# Designing a minibinder for a DUF1934 protein

The target is a DUF1934 domain-containing protein from an Oscillospiraceae bacterium.

Target sequence: MAKEGEKMLKKVRIEIITDRFEAKGSLYEVPTGQLLPAPENDPDQSQETEHMEMTVEASYHDDGHRVCIRYKESELSGMEGSTTSVSFQKNDQSLISMLRDGSVKTALIFEPTKRHLCVYQTQIMPFEVCVYTRSVNNCIETDGILEMDYTVELRGAQAEHTRFLLRVLPAFDKPATK

Starting binder sequence: SSFFDQFNFKNLEEIKEFLEQLIIVLKAAGLPRAAKLVEKILEELEEYIEKNPGSANPEVIKKVKEFLKKELKKLKKQ

This is the structural model for those sequences.
């Protein structure tokens, strides 16, 4: 069995850019296996876009089979206090896992043109979350760029469409000047 | 099918705890716009809860529950 590359763990910086929109319709009303209509990109409908950019330090781990980028969320993302891991297998790079570990542990699976359901148990009630992924463009290993286009819906609440960009940058060298 | 219809809250503090957990789940699932709306709903209710601290009054709980159902329906209609 051939291994593609060396095991590697390094410190990097990552830039994360998201644009979030209200999504029309419900992921629960579309039969399994059908493509959801593209969210309209009409400027009038996108005028309620929420844009976020942040740059954070991250670890980049490549064990020869799987790449994992792990970082702490900042106040800019609205999820401060959580640690997020974005990972994929090298032999199936279109399938992205996003794990968030904070007050609650969540796992989102991004697989193009498919829905994934998760149930998050709390002490009060279960919450059911659905993710539909329209596209994944995973160029992390070639260009350091991951792009995803997906919609998330909590059952009984509004769905949100997200355009997600992650860019891997070199770690900063800090000058030792005081 | 609404998850609100399934719950019998014993007092207003349980409703507050529910909203706080909902905010946490929404943020963790990547639904920050919905989380902000629920945060606003919680802020509106906190004044009411402070005026009726720890209330287990069934009529008050019913009214707050109906208010929450109405406000959370807006999440689906935006």
């Amino acid at each position: 069995m051939a291994k593609e590359g060396e095991k590697m763990l390094k410190k990097v910086r990552i830039e994360i850019i998201t644009d979030r929109f209200e999504a029309k319709g419900s992921l629960y009303e579309v039969p399994t296996g059908q493509l959801l209509p593209a969210p309209e990109n009409d400027p009038d409908q996108s005028q309620e876009t929420e844009h976020m950019e942040m740059t954070v330090e991250a670890s980049y781990h490549d064990d020869g089979h799987r790449v994992c980028i792990r970082y702490k969320e900042s106040e800019l993302s609205g999820m401060e206090g959580s640690t997020t891991s974005v990972s994929f297998q090298k032999n199936d790079q279109s399938l992205i896992s996003m794990l968030r570990d904070g007050s609650v542990k969540t796992a989102l699976i991004f697989e193009p043109t498919k829905r994934h359901l998760c149930v998050y148990q709390t002490q009060i009630m279960p919450f059911e979350v659905c993710v539909y992924t329209r596209s994944v463009n995973n160029c992390i290993e070639t260009d350091g760029i991951l792009e995803m286009d997906y919609t998330v819906e909590l059952r009984g609440a509004q769905a949100e469409h997200t355009r997600f960009l992650l860019r891997v940058l070199p770690a900063f060298d800090k000058p030792a000047t005081k | 099918s609404s998850f609100f219809d399934q719950f019998n809250f014993k007092n207003l503090e349980e409703i507050k705890e529910f909203l706080e957990q909902l905010i946490i789940v929404l943020k963790a699932a990547g639904l920050p716009r919905a989380a902000k709306l629920v945060e606003k709903i919680l802020e509106e209710l906190e004044e009411y809860i402070e005026k009726n601290p720890g209330s287990a009054n069934p009529e008050v709980i019913k009214k707050v529950k109906e208010f929450l159902k109405k406000e959370l329906k807006k999440l689906k209609k935006q």

Nothing here was tested at the bench: all structures and binding outcomes are computed predictions.

## Helix 2 and the loop after it

Q: In round 1, what do L22H and L26K do in binder helix 2?

A: The variant underperforms in silico and is dropped. Neither it nor the starting design docks convincingly, so contacts cannot explain the difference.

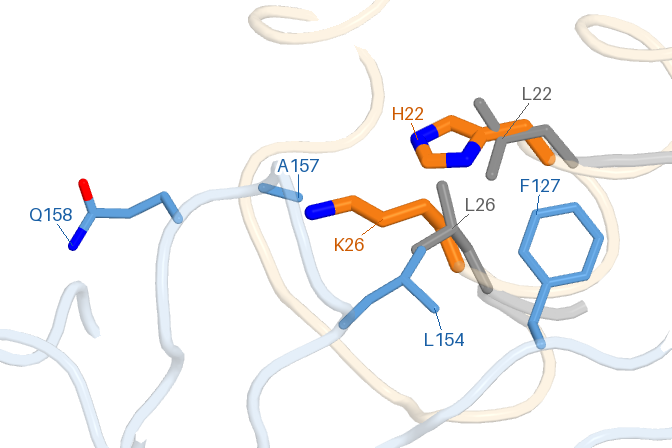
L22H and L26K near target F127 and L154, with old side chains gray, new ones orange and target residues blue. Here and below, any dashes link polar atoms that lie close in one sampled model; the text follows the consensus of the predictions, so the two can differ.

Q: How do E17I and A29I, in the same helix, fare in round 2?

A: The modelled interface improves, and this design becomes the parent for the next substitutions. A credible pose appears, with I17 against target Q123 and I29 among target T106, L108, Y120, V129 and V152. Added nonpolar surface probably anchors the helix, though either substitution could be responsible.

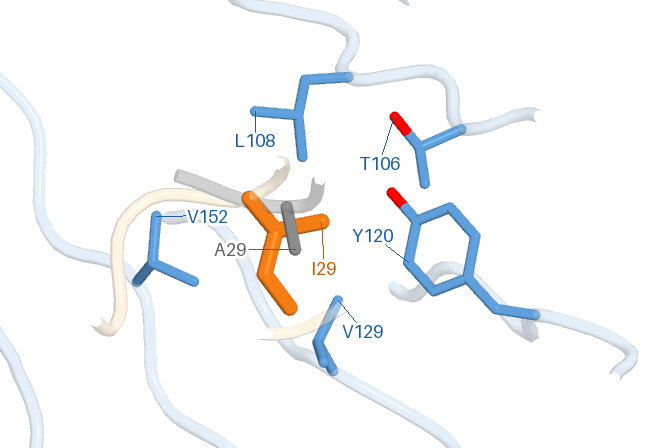
A29I with target T106, L108, Y120, V129 and V152.

Q: Round 3 puts a charge on helix 2 with A28D. What follows?

A: It outperforms the parent in silico and is kept. A28 touched target T106 and hydrogen-bonded to R100 through its backbone. D28 forms a salt bridge with target R100, a hydrogen bond to Y120 and a backbone hydrogen bond to R20, while resting against M79. Binder Q21 also gains a bond to the target's S103 backbone. These polar partners seem to repay the cost of placing a carboxylate here, despite some lost packing nearby.

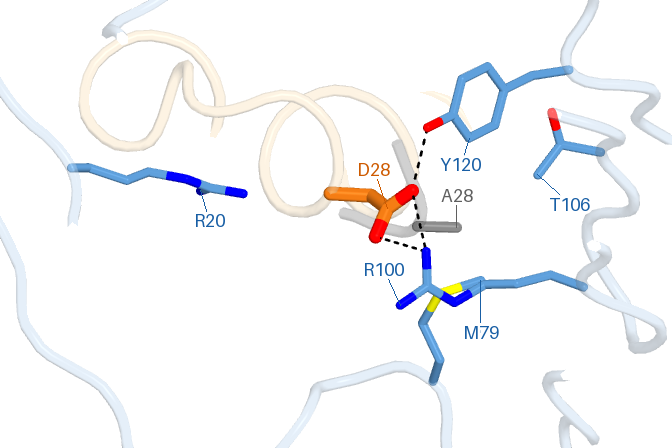
A28D with target R20, M79, R100 and Y120.

Q: What about L31M, in the following loop, in round 4?

A: The modelled interface improves, so M31 stays. Leucine touched target A159, whereas methionine also reaches A157 and Q158. Its longer, flexible chain may follow this target loop more closely.

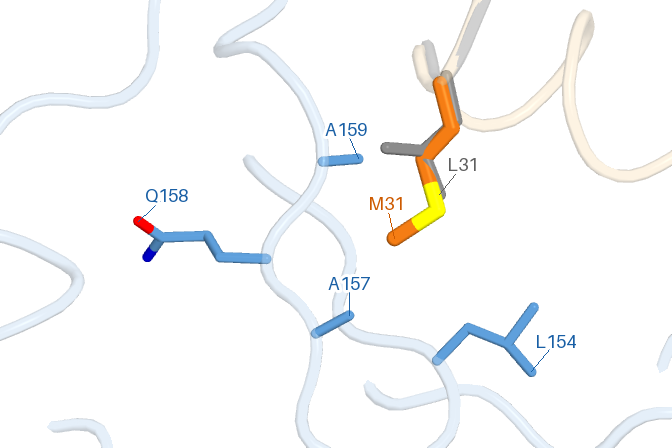
L31M with target A157, Q158 and A159.

## Helix 3 and its neighbours

Q: Round 5 combines P32T in helix 3 with K73D and K74E in helix 4. Does anything change?

A: The variant performs about level in silico, and the parent stands. T32 trades proline's packing on target E160 for hydrogen bonds to E50 and E160, perhaps an even exchange. Binder positions 73 and 74 make no lasting target contact with either charge.

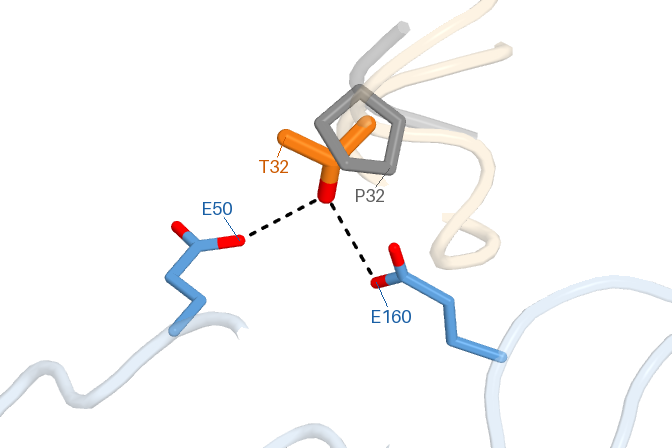
P32T with target E50 and E160.

Q: How does round 6 go, with Q21N in helix 2 and R33K in helix 3?

A: The modelled interface deteriorates sharply, and both are discarded. Q21 hydrogen-bonded to the backbone of target S103 and Q123; the shorter N21 bonds to T122 instead. Position 33 switches its salt bridge from target E160 to E48, and binder G30 loses its backbone bond to E160. Similar chemistry apparently cannot replace reach and geometry in at least one of these positions.

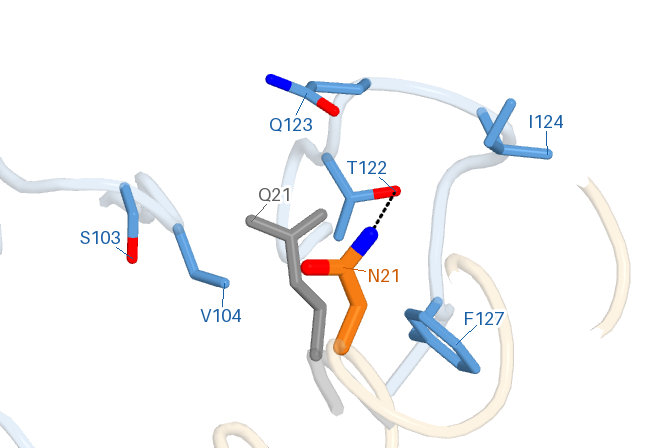
Q21N with target S103, V104, T122 and Q123.

Q: And L22E with P32N, in round 7?

A: This pair underperforms in silico and is set aside. The pose shifts: binder E22 still touches target F127, but binder F3 and F18 leave it. N32 bonds to target E50 instead of packing on E160, and G30's backbone bond goes. A charge may sit poorly among the nonpolar residues around F127.

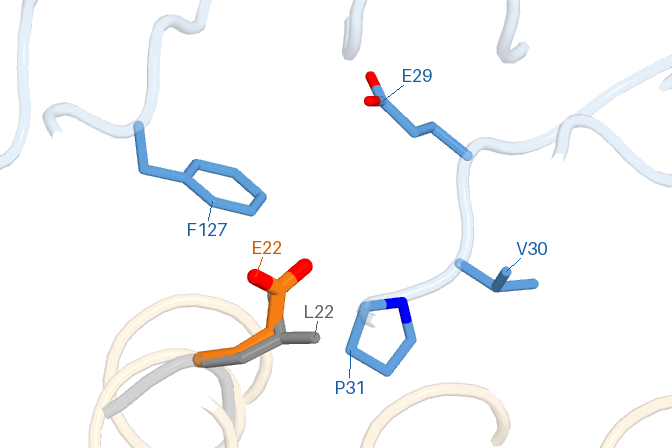
L22E with target P31 and F127, the old binder laid onto the new pose.

Q: What comes of I17L and F18H, both in helix 2, in round 8?

A: The modelled interface deteriorates, leaving the parent in place. L17 keeps target Q123 and I124, and H18 keeps I124, M125 and F127, although binder F3 loses F127. These contacts explain little; histidine may be too polar for the patch.

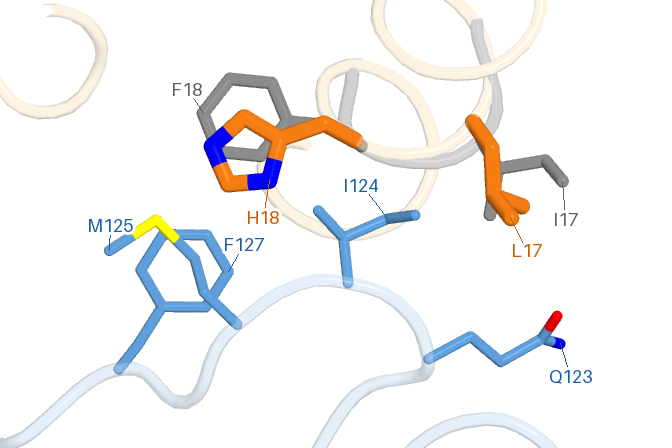
I17L and F18H with target Q123, I124, M125 and F127.

## Helix 1 and the central contacts

Q: Round 9 tries F3P in helix 1, E14M in helix 2 and L75M in helix 4. How do they do?

A: Together they underperform badly in silico and are dropped. F3 lay against target M125, F127 and R155, while proline only grazes M125. M14 retains target I124 and M75 reaches A157, but binder I29 loses L154 and G30 loses E160. The missing aromatic ring is one plausible cause.

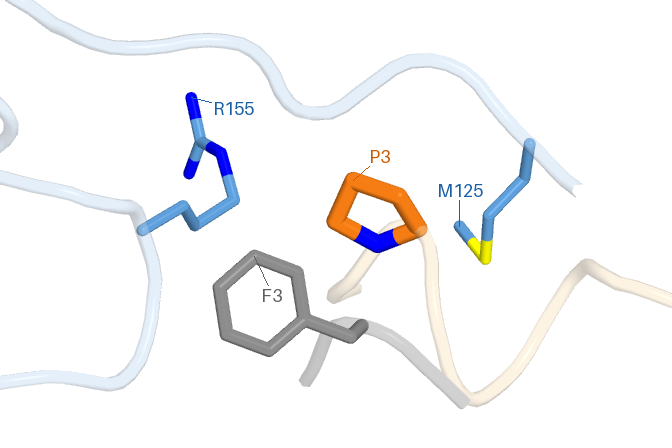
F3P with target M125 and R155, the old binder laid onto the new pose.

Q: What happens with F3W, the loop substitution F7V and L22F in round 10?

A: The modelled interface improves, and all three carry forward. W3 keeps phenylalanine's partners, V7 retains target M125 but gives up I124, and F22 adds target L154 to F127. Larger rings may fill this surface better, but their separate contributions are unknown.

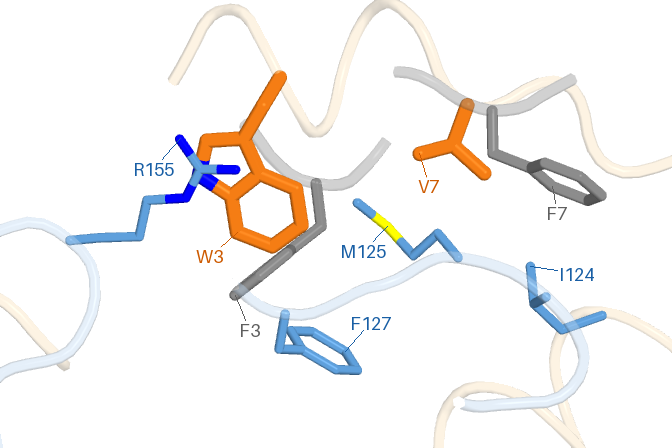
F3W and F7V with target I124, M125, F127 and R155, the old binder laid onto the new pose.

Q: Round 11 changes the end of helix 2 with I29R and G30Q. With what result?

A: The variant underperforms by a wide margin in silico and is not kept. No reliable pose remains. I29 had nestled against target Y120, V152 and L154, a site likely to resist a charge. G30 had bonded to the target's E160 backbone, possibly using a conformation that glycine adopts most easily.

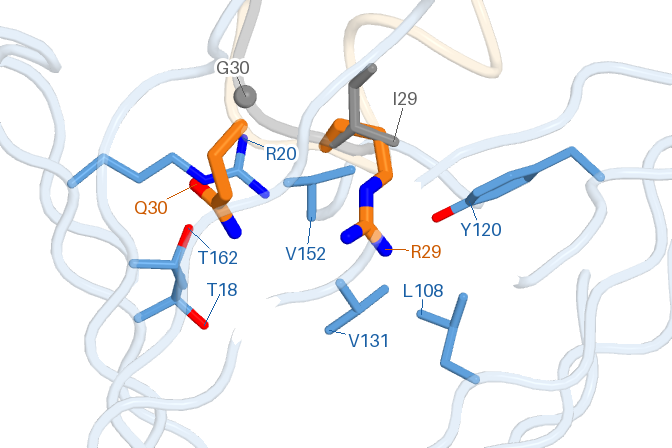
I29R and G30Q near target R20, Y120 and V152, the variant laid onto the earlier design's pose.

Q: Where do E14G and P32Q lead in round 12?

A: The modelled interface deteriorates greatly, so the parent remains. G14 hardly reaches target I124, and glycine may loosen helix 2. Q32 leaves target E160 to hydrogen-bond with E50, while binder G30 loses E160 and I29 loses L154. New contacts elsewhere evidently do not compensate.

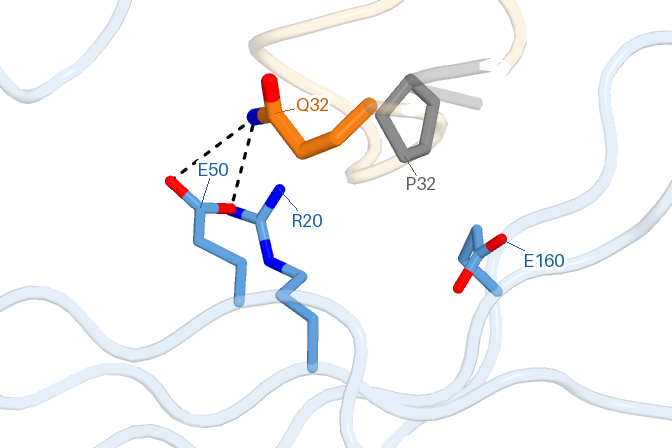
P32Q with target R20, E50 and E160.

Q: What do Q21H and F22V do to helix 2 in round 13?

A: They underperform heavily in silico and are discarded. H21 preserves glutamine's packing but lacks its hydrogen bonds to the backbone of target S103 and Q123. The smaller V22 touches target F127 but no longer L154. Either loss could matter.

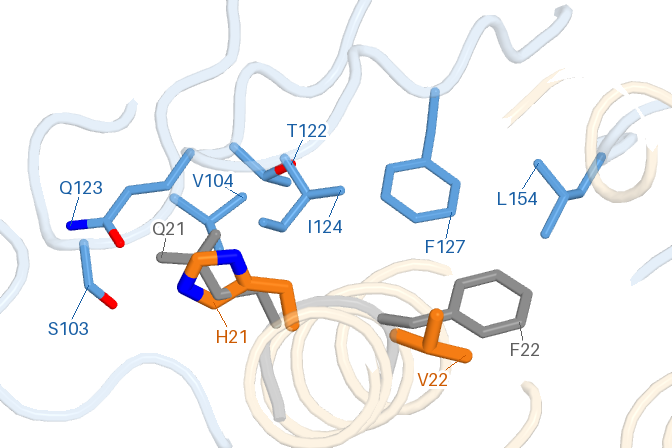
Q21H and F22V with target S103, Q123, F127 and L154.

## Helix 4 and the nonpolar surface

Q: Round 14 pairs N57S in a loop with K76L in helix 4. How does it compare?

A: It outperforms the parent in silico and replaces it. K76 only brushed target R155, whereas L76 packs against L154, R155 and A157. Position 57 has no persistent target contact either way. Leucine is thus the likelier contributor, adding packing and removing a positive charge beside an arginine.

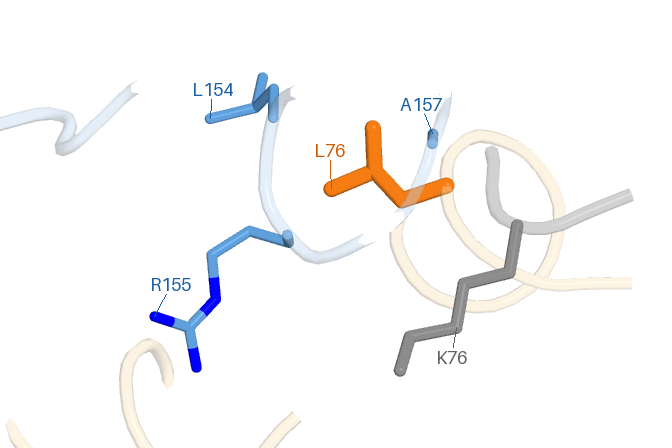
K76L with target L154, R155 and A157.

Q: What of F22Y, V25E and I29Y, along helix 2, in round 15?

A: The modelled interface deteriorates severely, and none is kept. The binder no longer finds a dependable pose. The original residues covered target Y120, F127, V152 and L154, a largely nonpolar surface where a carboxylate, hydroxyls or extra bulk may fit poorly.

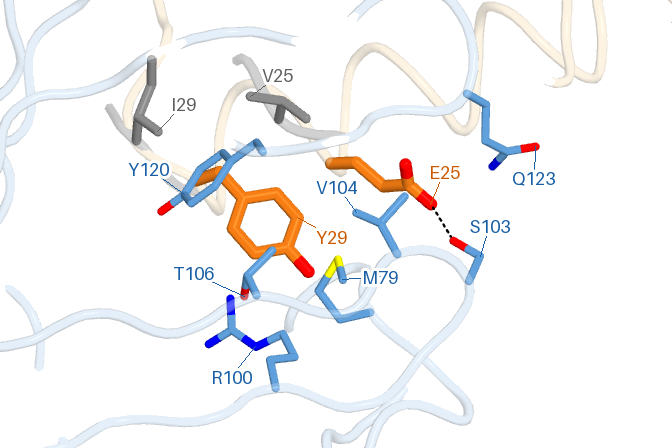
V25E and I29Y near target M79, R100, V104 and Y120.

Q: What does W3P do by itself in round 16?

A: It underperforms in silico, so tryptophan stays. Proline retains target R155 but loses M125 and F127. This lone substitution supports the idea that an aromatic ring at position 3 helps cover that patch.

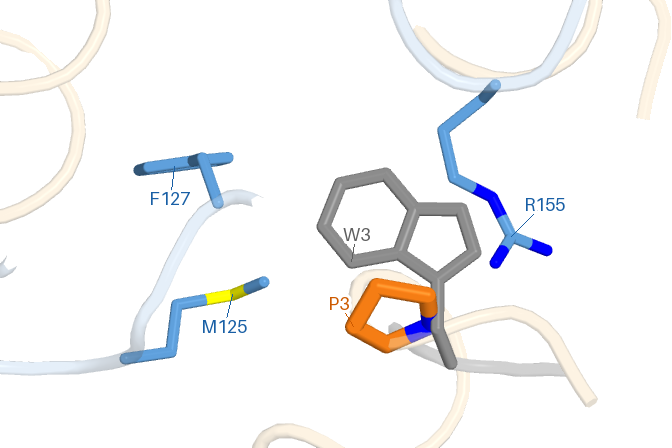
W3P with target M125, F127 and R155.

Q: How do W3F, E14A and I17D fare in round 17?

A: The modelled interface deteriorates steeply, and the parent is retained. F3 keeps tryptophan's partners, but A14 loses target I124 and D17 loses both Q123 and I124. That points toward the helix 2 substitutions without isolating either.

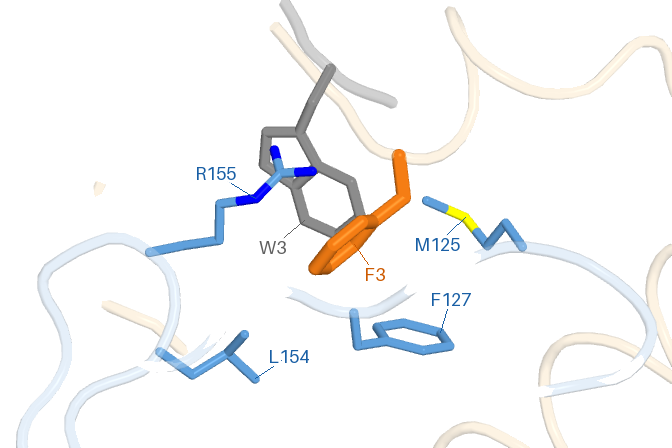
W3F with target M125, F127 and R155, the old binder laid onto the new pose.

## What the target asks of a binder

The best design comes from round 14 and carries F3W, F7V, E17I, L22F, A28D, A29I, L31M, N57S and K76L. It far outperforms the start in silico, with a confidently predicted interface.

Final binder sequence: SSWFDQVNFKNLEEIKIFLEQFIIVLKDIGMPRAAKLVEKILEELEEYIEKNPGSASPEVIKKVKEFLKKELKKLLKQ

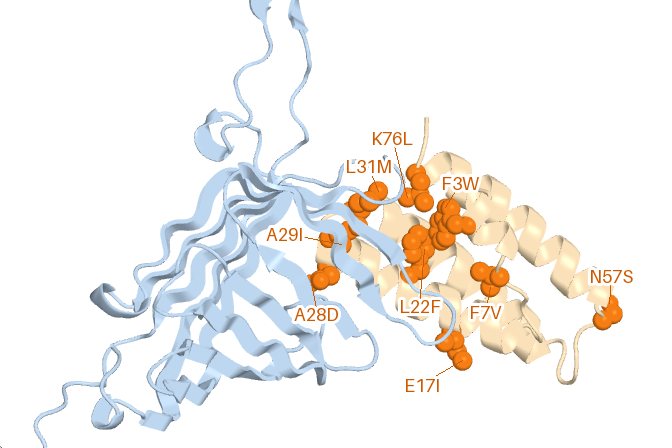
The final complex, with the target pale blue, the binder pale orange and side chains that differ from the start as orange spheres.

The predictions favor a nonpolar binder face centred on helix 2. Aromatic W3, F18 and F22 surround target F127, while I17 covers Q123 and I124. Aliphatic V25 and I29 meet target Y120, and L76 lies against L154, R155 and A157. Methionine is preferred over leucine at binder position 31.

They also favor precisely placed polar groups: binder D28 for target R100 and Y120, Q21 for the backbone of S103 and Q123, and R33 and the G30 backbone for E160.

The models suggest avoiding proline at binder position 3, charges at 22, 25 and 29, and changes that break G30's backbone bond or lose contact with target I124. Most of these cautions come from combined substitutions, so the blame on any single residue remains an inference.